Q: The target is the DUF3168 domain-containing protein from Betaproteobacteria bacterium ADurb.Bin341, and the binder is a small helical protein.
Target sequence: MPVESKIYSLLSGSTVVTSVTSTRIYPMAVPQGSEALPALVYSRISGHRVNALDGYSNLENPTIQFDCWATSYAGAKDLSTRVASVMGSATSFKALMVNDLDALEWELGYFRLTQEWSVWNKDT
Starting binder sequence: GHHGLSPGERELVERLIVASQAVIALYMEFSFAKPDDSEAEAQRKLAYIANSIRSLLAEIDALGSDDRELRRTRRVLEQVLAEVLARQ
Every structure and binding effect discussed here is computed, and none has been measured. First mutation: leucine 26 to alanine, on the binder's helix 1, where the leucine has no steady contact with the target. Explain how it changes binding.

A: It leaves predicted binding as is. Ala26 has no steady target contact either, so trimming this side chain probably costs the interface little. The starting design remains the best design so far.

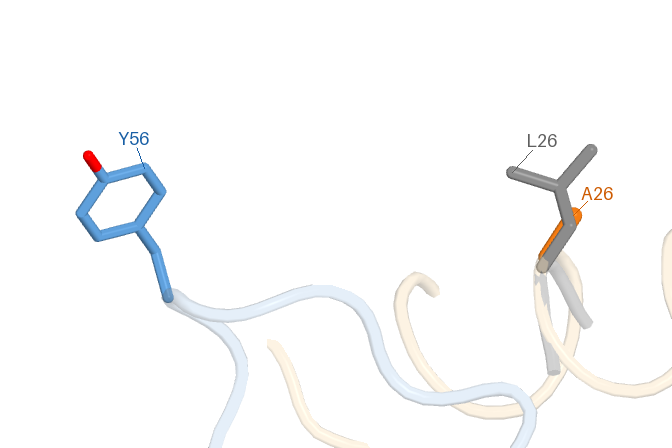
Leucine 26 to alanine near the target's Tyr56, with the old side chain in gray, the new one in orange and target residues in blue. Each close-up shows one of several predicted models, with close polar atoms joined by dashes; a bond that most other predictions lack is treated as absent in the text.

Q: Next, phenylalanine 32 to aspartate, also on helix 1. Phe32 lies against the target's Leu59, Phe93, Trp120 and Lys122. Gain, loss or no change?

A: Loss, and a large one, by prediction. The model no longer places the binder reliably, so there are no new contacts to read. The likely reason is that a small, charged side chain cannot replace a large aromatic one among Leu59, Phe93 and Trp120. The mutation is dropped.

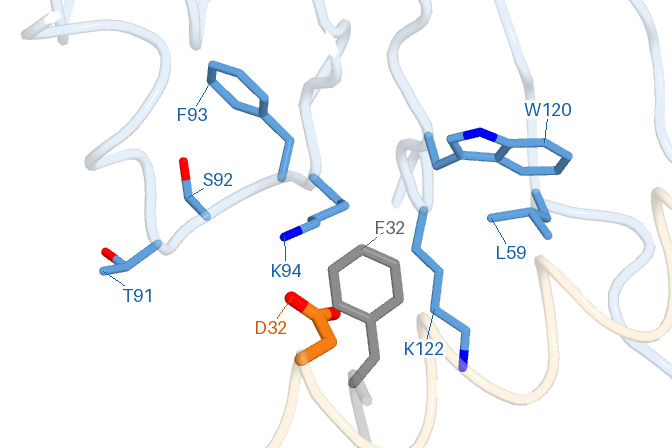
Phenylalanine 32 to aspartate, with the target's Leu59, Phe93, Lys94, Trp120 and Lys122 among the residues drawn.

Q: I'm planning to introduce two mutations on helix 3: valine 76 to glutamate and leucine 85 to glutamate. Val76 only grazes the target's Leu96, Val98 and Ser118, and Leu85 has no steady contact. What happens to binding?

A: Binding is predicted to increase by a wide margin. Glu76 now sits firmly against Leu96 and Val98 and hydrogen-bonds with Ser118 and Trp120, while Glu85 still has no steady contact. The new polar contacts at 76 are a plausible source of the gain, though the pair was changed together. Both glutamates are carried forward in the best design so far.

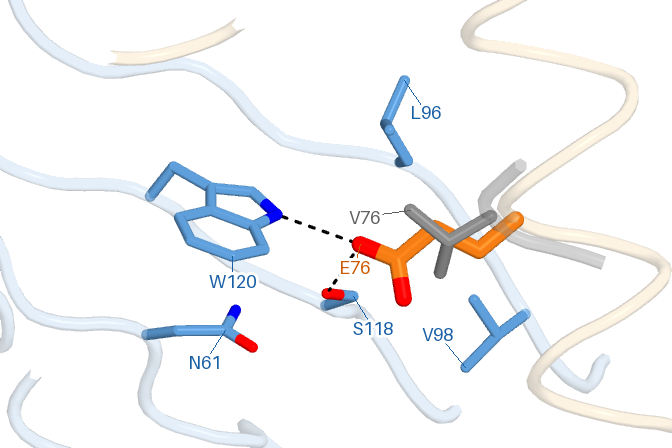
Valine 76 to glutamate, beside the target's Leu96, Val98, Ser118 and Trp120.

Q: Tell me what aspartate 66 to serine does to affinity for the target. Asp66 is in a binder loop and has no steady target contact.

A: Leaves it unchanged, as far as the predictions can tell. Ser66 makes no steady contact either, so losing the charge here seems to matter little. The best design so far keeps Asp66.

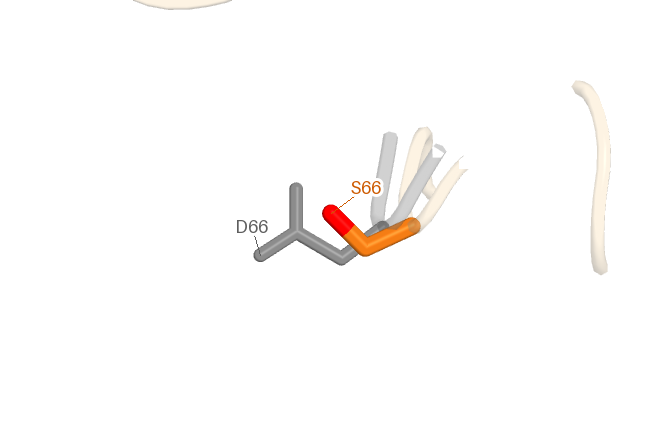
Aspartate 66 to serine, with no target residue close enough to be drawn.

Q: Back to position 32, now phenylalanine to valine. In the best design so far, Phe32 covers the target's Leu59, Trp120 and Lys122. Would the valine variant hurt the binder's grip?

A: Yes, it is predicted to weaken binding severely, and again the binder has no dependable placement. Valine is nonpolar but much smaller than phenylalanine, which suggests that this site needs bulk as well as greasiness. Phe32 stays.

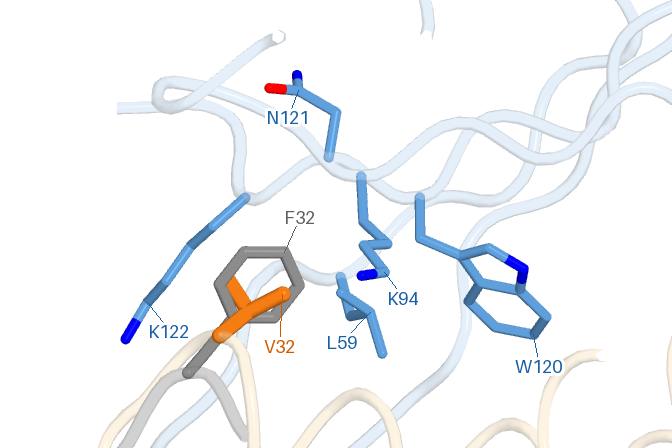
Phenylalanine 32 to valine, facing the target's Leu59, Lys94, Trp120 and Lys122.

Q: Take three mutations: glutamine 21 to methionine on helix 1, plus glutamate 76 to valine and glutamate 85 to leucine on helix 3. Gln21 brushes Trp120, Glu76 has the contacts just described, and Glu85 has none. Explain how they change binding.

A: Together they erode predicted binding. Met21 settles against Trp120, but Val76 only grazes Leu96, Val98 and Ser118, without the hydrogen bonds. The binder's Arg75 also loses a salt bridge with the target's Asp100. Losing the polar contacts at 76 may explain the drop, though three changes are mixed here. None is kept.

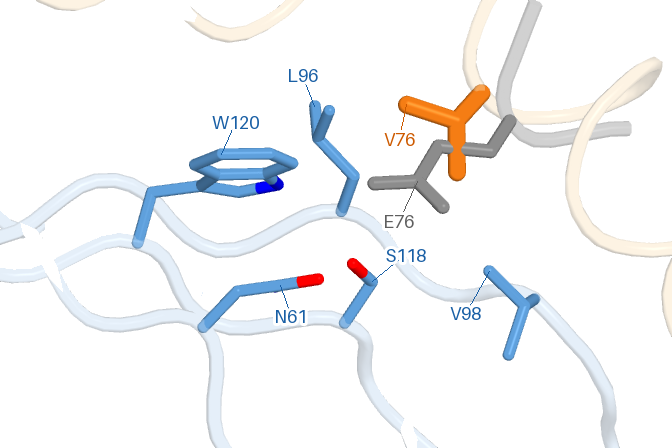
Glutamate 76 to valine, beside the target's Leu96, Val98, Ser118 and Trp120.

Q: Methionine 28 to isoleucine, on helix 1: Met28 touches the target's Leu59, Lys94 and Trp120. Gain, loss or no change?

A: A predicted loss. Ile28 keeps Lys94 and Trp120 but gives up Leu59, and neighboring Phe32 loses its contacts with Leu59 and Trp120. Isoleucine's shorter reach is a likely cause. Met28 stays in the best design so far.

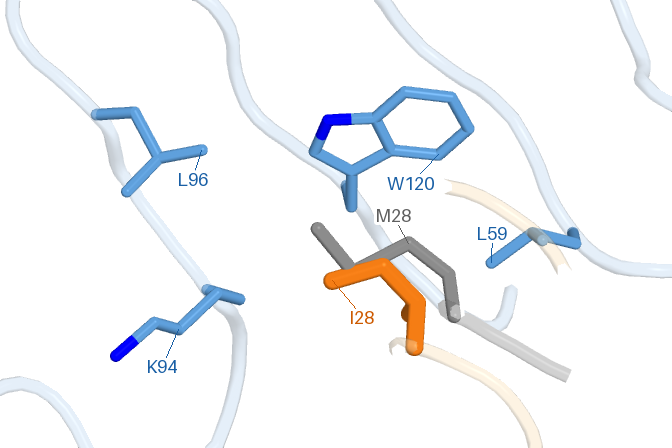
Methionine 28 to isoleucine, with the target's Leu59, Lys94, Leu96 and Trp120.

Q: I'm planning to introduce glutamate 29 to phenylalanine on helix 1 and arginine 72 to tyrosine on helix 3. Glu29 hydrogen-bonds with the target's Ser57, touches Leu59 and forms a salt bridge with Lys122. Arg72 rests on Val98 and pairs with Glu116. What happens to binding?

A: Binding is predicted to decrease. Phe29 rests on Tyr56 instead, while Tyr72 touches Val98, Asn99 and Glu116 and hydrogen-bonds with the last two. Two salt bridges disappear, which may outweigh the added aromatic contact, but the mutations cannot be judged separately. Both are dropped.

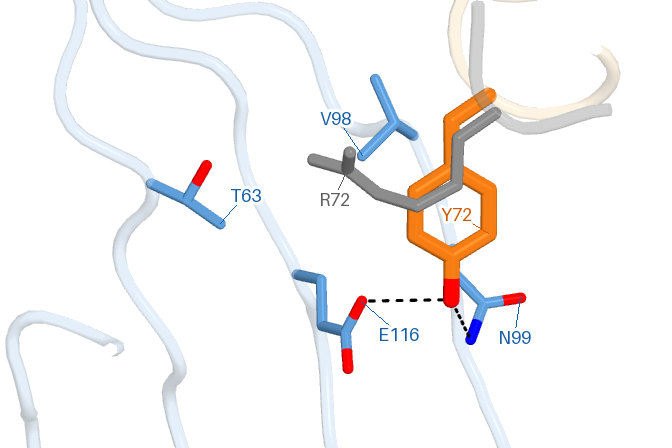
Arginine 72 to tyrosine, near the target's Val98, Asn99 and Glu116.

Q: Tell me what three helix 3 mutations do to affinity: arginine 68 to asparagine, arginine 72 to tyrosine and glutamine 79 to valine. Arg68 grazes Asn99, Arg72 is as before, and Gln79 lies on Leu96 while its side chain hydrogen-bonds to the backbone of Met97.

A: They lower it sharply, by prediction. Asn68 has no steady contact. Tyr72 reaches Asn99 and Glu116 but no longer rests on Val98, and Val79 keeps only Leu96. Valine's side chain cannot hydrogen-bond, so the lost link to Met97 may contribute. The three effects remain tangled, and the best design so far is unchanged.

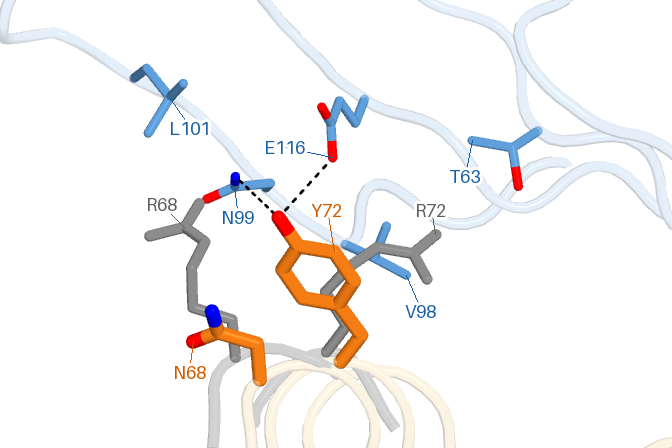
Arginine 72 to tyrosine with arginine 68 to asparagine, near the target's Val98, Asn99 and Glu116.

Q: Now methionine 28 to phenylalanine with glutamate 29 to aspartate, both on helix 1. Met28 touches Leu59, Lys94 and Trp120; Glu29 contacts Ser57, Leu59 and Lys122. Would this variant hurt the binder's grip?

A: Yes, it is expected to weaken binding greatly. Phe28 trades Leu59 for Leu96. Asp29 retains the hydrogen bond with Ser57 and the salt bridge with Lys122, but its shorter side chain no longer touches Leu59. Lost cover over Leu59 is one possible reason, shared between the two mutations. Neither is kept.

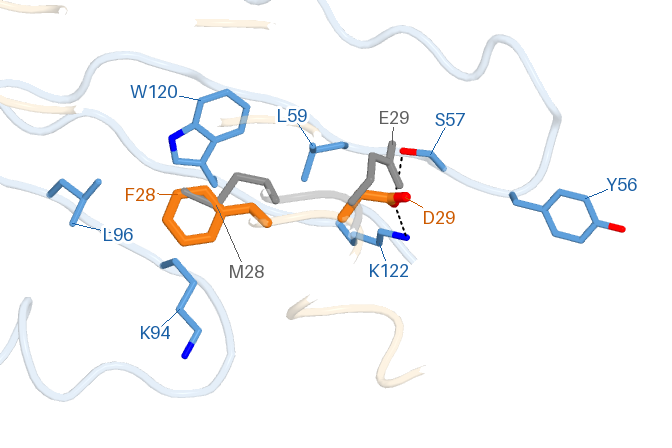
Methionine 28 to phenylalanine with glutamate 29 to aspartate, near the target's Ser57, Leu59, Lys94, Trp120 and Lys122.

Q: Glutamate 83 to alanine, on helix 3: Glu83 lies against the target's Lys94 and forms a salt bridge with it. Explain how that changes binding.

A: It leaves predicted binding as is, even though Ala83 has no steady contact. The binder's Ser31 now hydrogen-bonds with Lys94 and Phe32 leans on it, which may make up for the lost charge pair. The best design so far keeps Glu83.

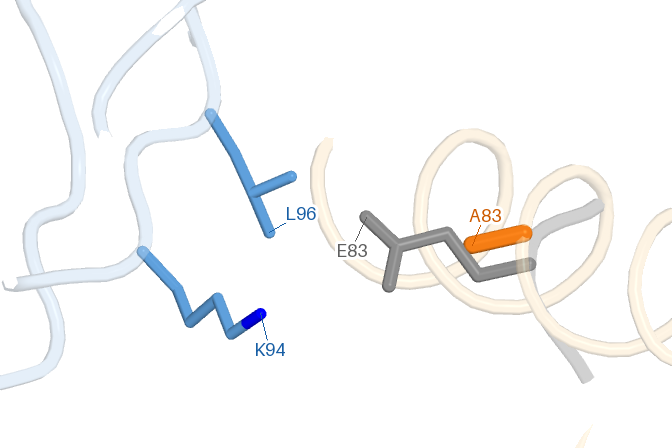
Glutamate 83 to alanine, beside the target's Lys94 and Leu96.

Q: Arginine 68 to lysine, on helix 3, where the arginine merely brushes Asn99. Gain, loss or no change?

A: No change is predicted. Lys68 has no steady contact, but the positive charge is preserved and there was little contact to lose. Arg68 remains.

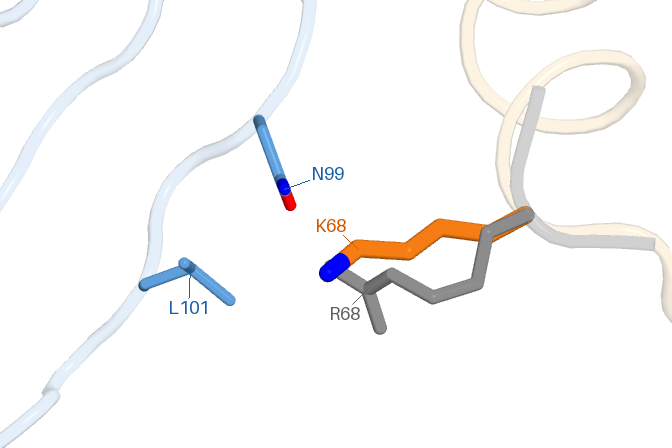
Arginine 68 to lysine, near the target's Asn99 and Leu101.

Q: I'm planning to introduce arginine 72 to phenylalanine and arginine 75 to glutamine on helix 3. Both arginines rest on Val98; Arg72 also pairs with Glu116, and Arg75 with Asp100. What happens to binding?

A: Binding is predicted to decrease. Phe72 spreads over Val98, Asn99 and Glu116, while Gln75 only grazes Met97 and Val98. Neither new side chain is charged, so both salt bridges go, a plausible but unseparated cause. The arginines stay.

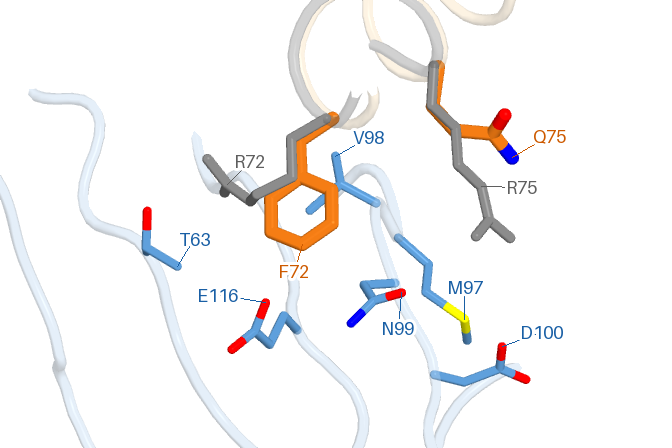
Arginine 72 to phenylalanine with arginine 75 to glutamine, near the target's Val98, Asn99, Asp100 and Glu116.

Q: Tell me what isoleucine 24 to leucine does to affinity for the target. Ile24 sits on helix 1 against Trp120.

A: Raises it, according to the predictions. Leu24 rests on the same Trp120, and elsewhere Glu83 loses some contact with Lys94, so the listed contacts do not explain the gain. Leucine 24 joins the best design so far.

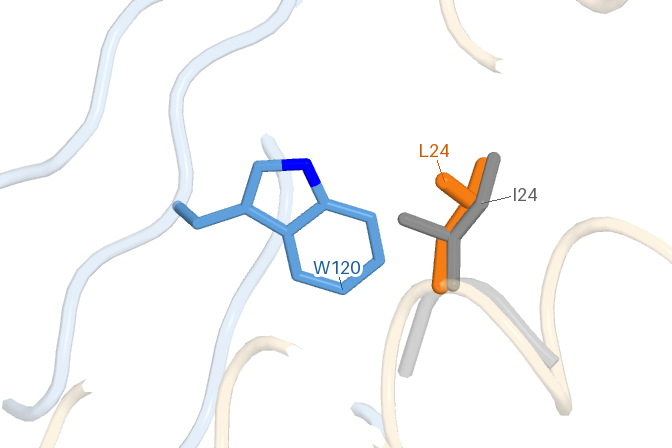
Isoleucine 24 to leucine, against the target's Trp120.

Q: Three more: serine 31 to leucine on helix 1, with arginine 72 to leucine and arginine 75 to valine on helix 3. Ser31 has no steady contact; the arginines still touch Val98 and pair with Glu116 and Asp100. Would this variant hurt the binder's grip?

A: No, it is predicted to improve it. Leu31 covers part of Lys94, Leu72 touches Val98 and Asn99, and Val75 stays on Val98. The binder's Arg68 now forms a salt bridge with Glu116. Extra nonpolar contact, with that charge still paired, may outweigh the lost salt bridges, though no single mutation can claim the gain. All three are carried forward.

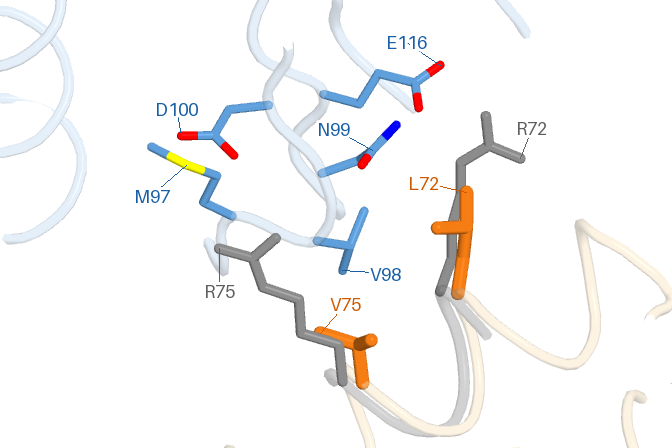
Arginine 72 to leucine with arginine 75 to valine, near the target's Val98, Asn99, Asp100 and Glu116.

Q: Methionine 28 to glutamine on helix 1, with arginine 68 to histidine on helix 3. Met28 covers Leu59, Lys94 and Trp120, and Arg68 now pairs with Glu116. Explain how this changes binding.

A: It erodes predicted binding drastically, and the model finds no trustworthy placement for the binder. Glutamine is more polar than methionine and probably suits Leu59 and Trp120 less well, but the histidine may share the blame. Both mutations are dropped.

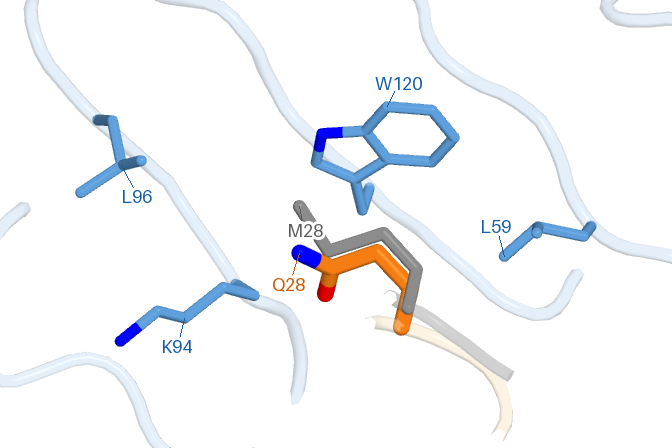
Methionine 28 to glutamine, with the target's Leu59, Lys94, Leu96 and Trp120.

Q: Methionine 28 to phenylalanine again, this time with glutamate 76 to leucine on helix 3. Glu76 now touches Leu96 and hydrogen-bonds with Ser118 and Trp120. Gain, loss or no change?

A: Loss, again predicted to be large. Phe28 touches the same three residues as Met28. Leu76 covers Leu96, Val98 and Ser118 but cannot hydrogen-bond through its side chain, and the binder's Ala25 loses Trp120. The missing hydrogen bonds are a reasonable suspect, not a proven one. The best design so far stands.

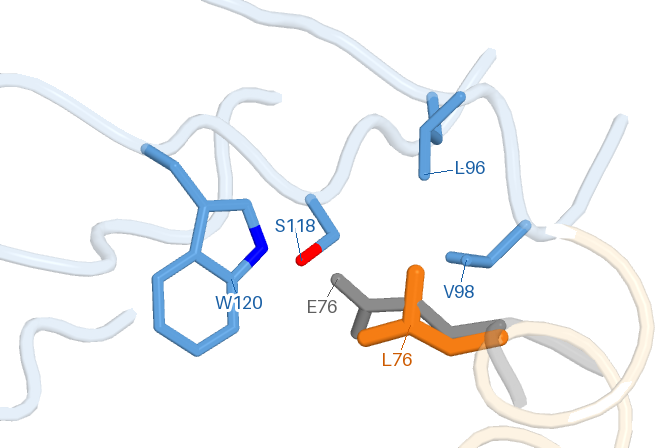
Glutamate 76 to leucine, beside the target's Leu96, Val98, Ser118 and Trp120.

Q: I'm planning to introduce valine 18 to glycine on helix 1, with leucine 72 to histidine and glutamate 76 to alanine on helix 3. Val18 has no steady contact, Leu72 touches Val98 and Asn99, and Glu76 is as just described. What happens to binding?

A: Binding is predicted to decrease. Gly18 still touches nothing steadily, His72 keeps both of its neighbors, and Ala76 only grazes Leu96 and Val98. Alanine's small, nonpolar side chain cannot replace glutamate's hydrogen bonds, which may explain part of the loss. None of the three is kept.

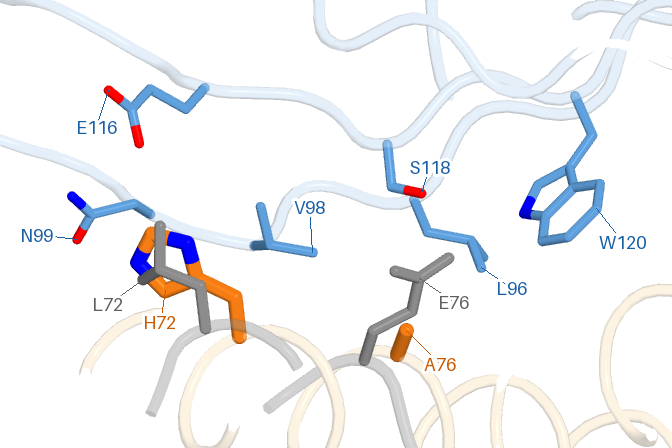
Leucine 72 to histidine with glutamate 76 to alanine, near the target's Leu96, Val98, Asn99, Ser118 and Trp120.

Q: Tell me what leucine 24 to tyrosine and glutamine 79 to glutamate do to affinity. Leu24 rests on Trp120; Gln79 touches Leu96 and hydrogen-bonds to the backbone of Met97.

A: They lower it heavily, by prediction, leaving no reliable placement to interpret. Tyrosine is bulkier and more polar than leucine, and glutamate adds a negative charge, so either could be at fault. Leu24 and Gln79 stay.

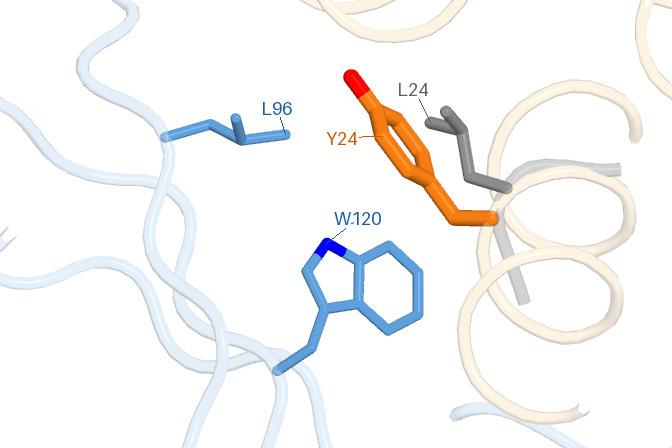
Leucine 24 to tyrosine, laid onto the earlier design's pose near the target's Leu96 and Trp120.

Q: Which design is the overall best, then?

A: The one carrying leucine 24, leucine 31, leucine 72, valine 75, glutamate 76 and glutamate 85. It is predicted to bind far better than the starting design.
Final binder sequence: GHHGLSPGERELVERLIVASQAVLALYMEFLFAKPDDSEAEAQRKLAYIANSIRSLLAEIDALGSDDRELRLTRVELEQVLAEVEARQ

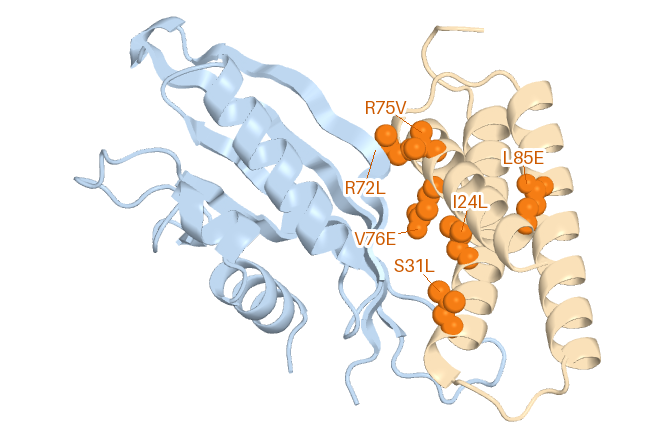
The whole final complex, with the target in pale blue, the binder in pale orange and the side chains that differ from the start as orange spheres.

Q: What does this target want from a binder?

A: The predictions favor two helices working together. On helix 1, position 32 needs a large aromatic: phenylalanine covers Leu59, Lys94, Trp120 and Lys122, and both aspartate and valine fail badly there. Position 28 favors methionine; isoleucine alone is worse, and phenylalanine and glutamine appear only in losing combinations. Leucine suits position 24, against Trp120. Glutamate 29 serves Ser57 and Lys122, though its replacements were never tested alone.

On helix 3, position 76 favors glutamate, which can hydrogen-bond with Ser118 and Trp120. Every variant with valine, leucine or alanine there loses ground, always alongside other mutations. Glutamine 79 probably matters for Leu96 and the backbone of Met97, with the same caution. Near Val98, leucine 72 and valine 75 do well together with leucine 31, while tyrosine, phenylalanine and histidine at 72 appear only in weaker combinations.

Not every contact is essential: glutamate 83 can become alanine at no predicted cost, despite its salt bridge with Lys94. Positions 26 and 66 also tolerate change. Arginine 68 tolerated lysine before it paired with Glu116, so that freedom may no longer hold. Above all, avoid shrinking or charging position 32, and be wary of giving up the polar group at 76 for more grease.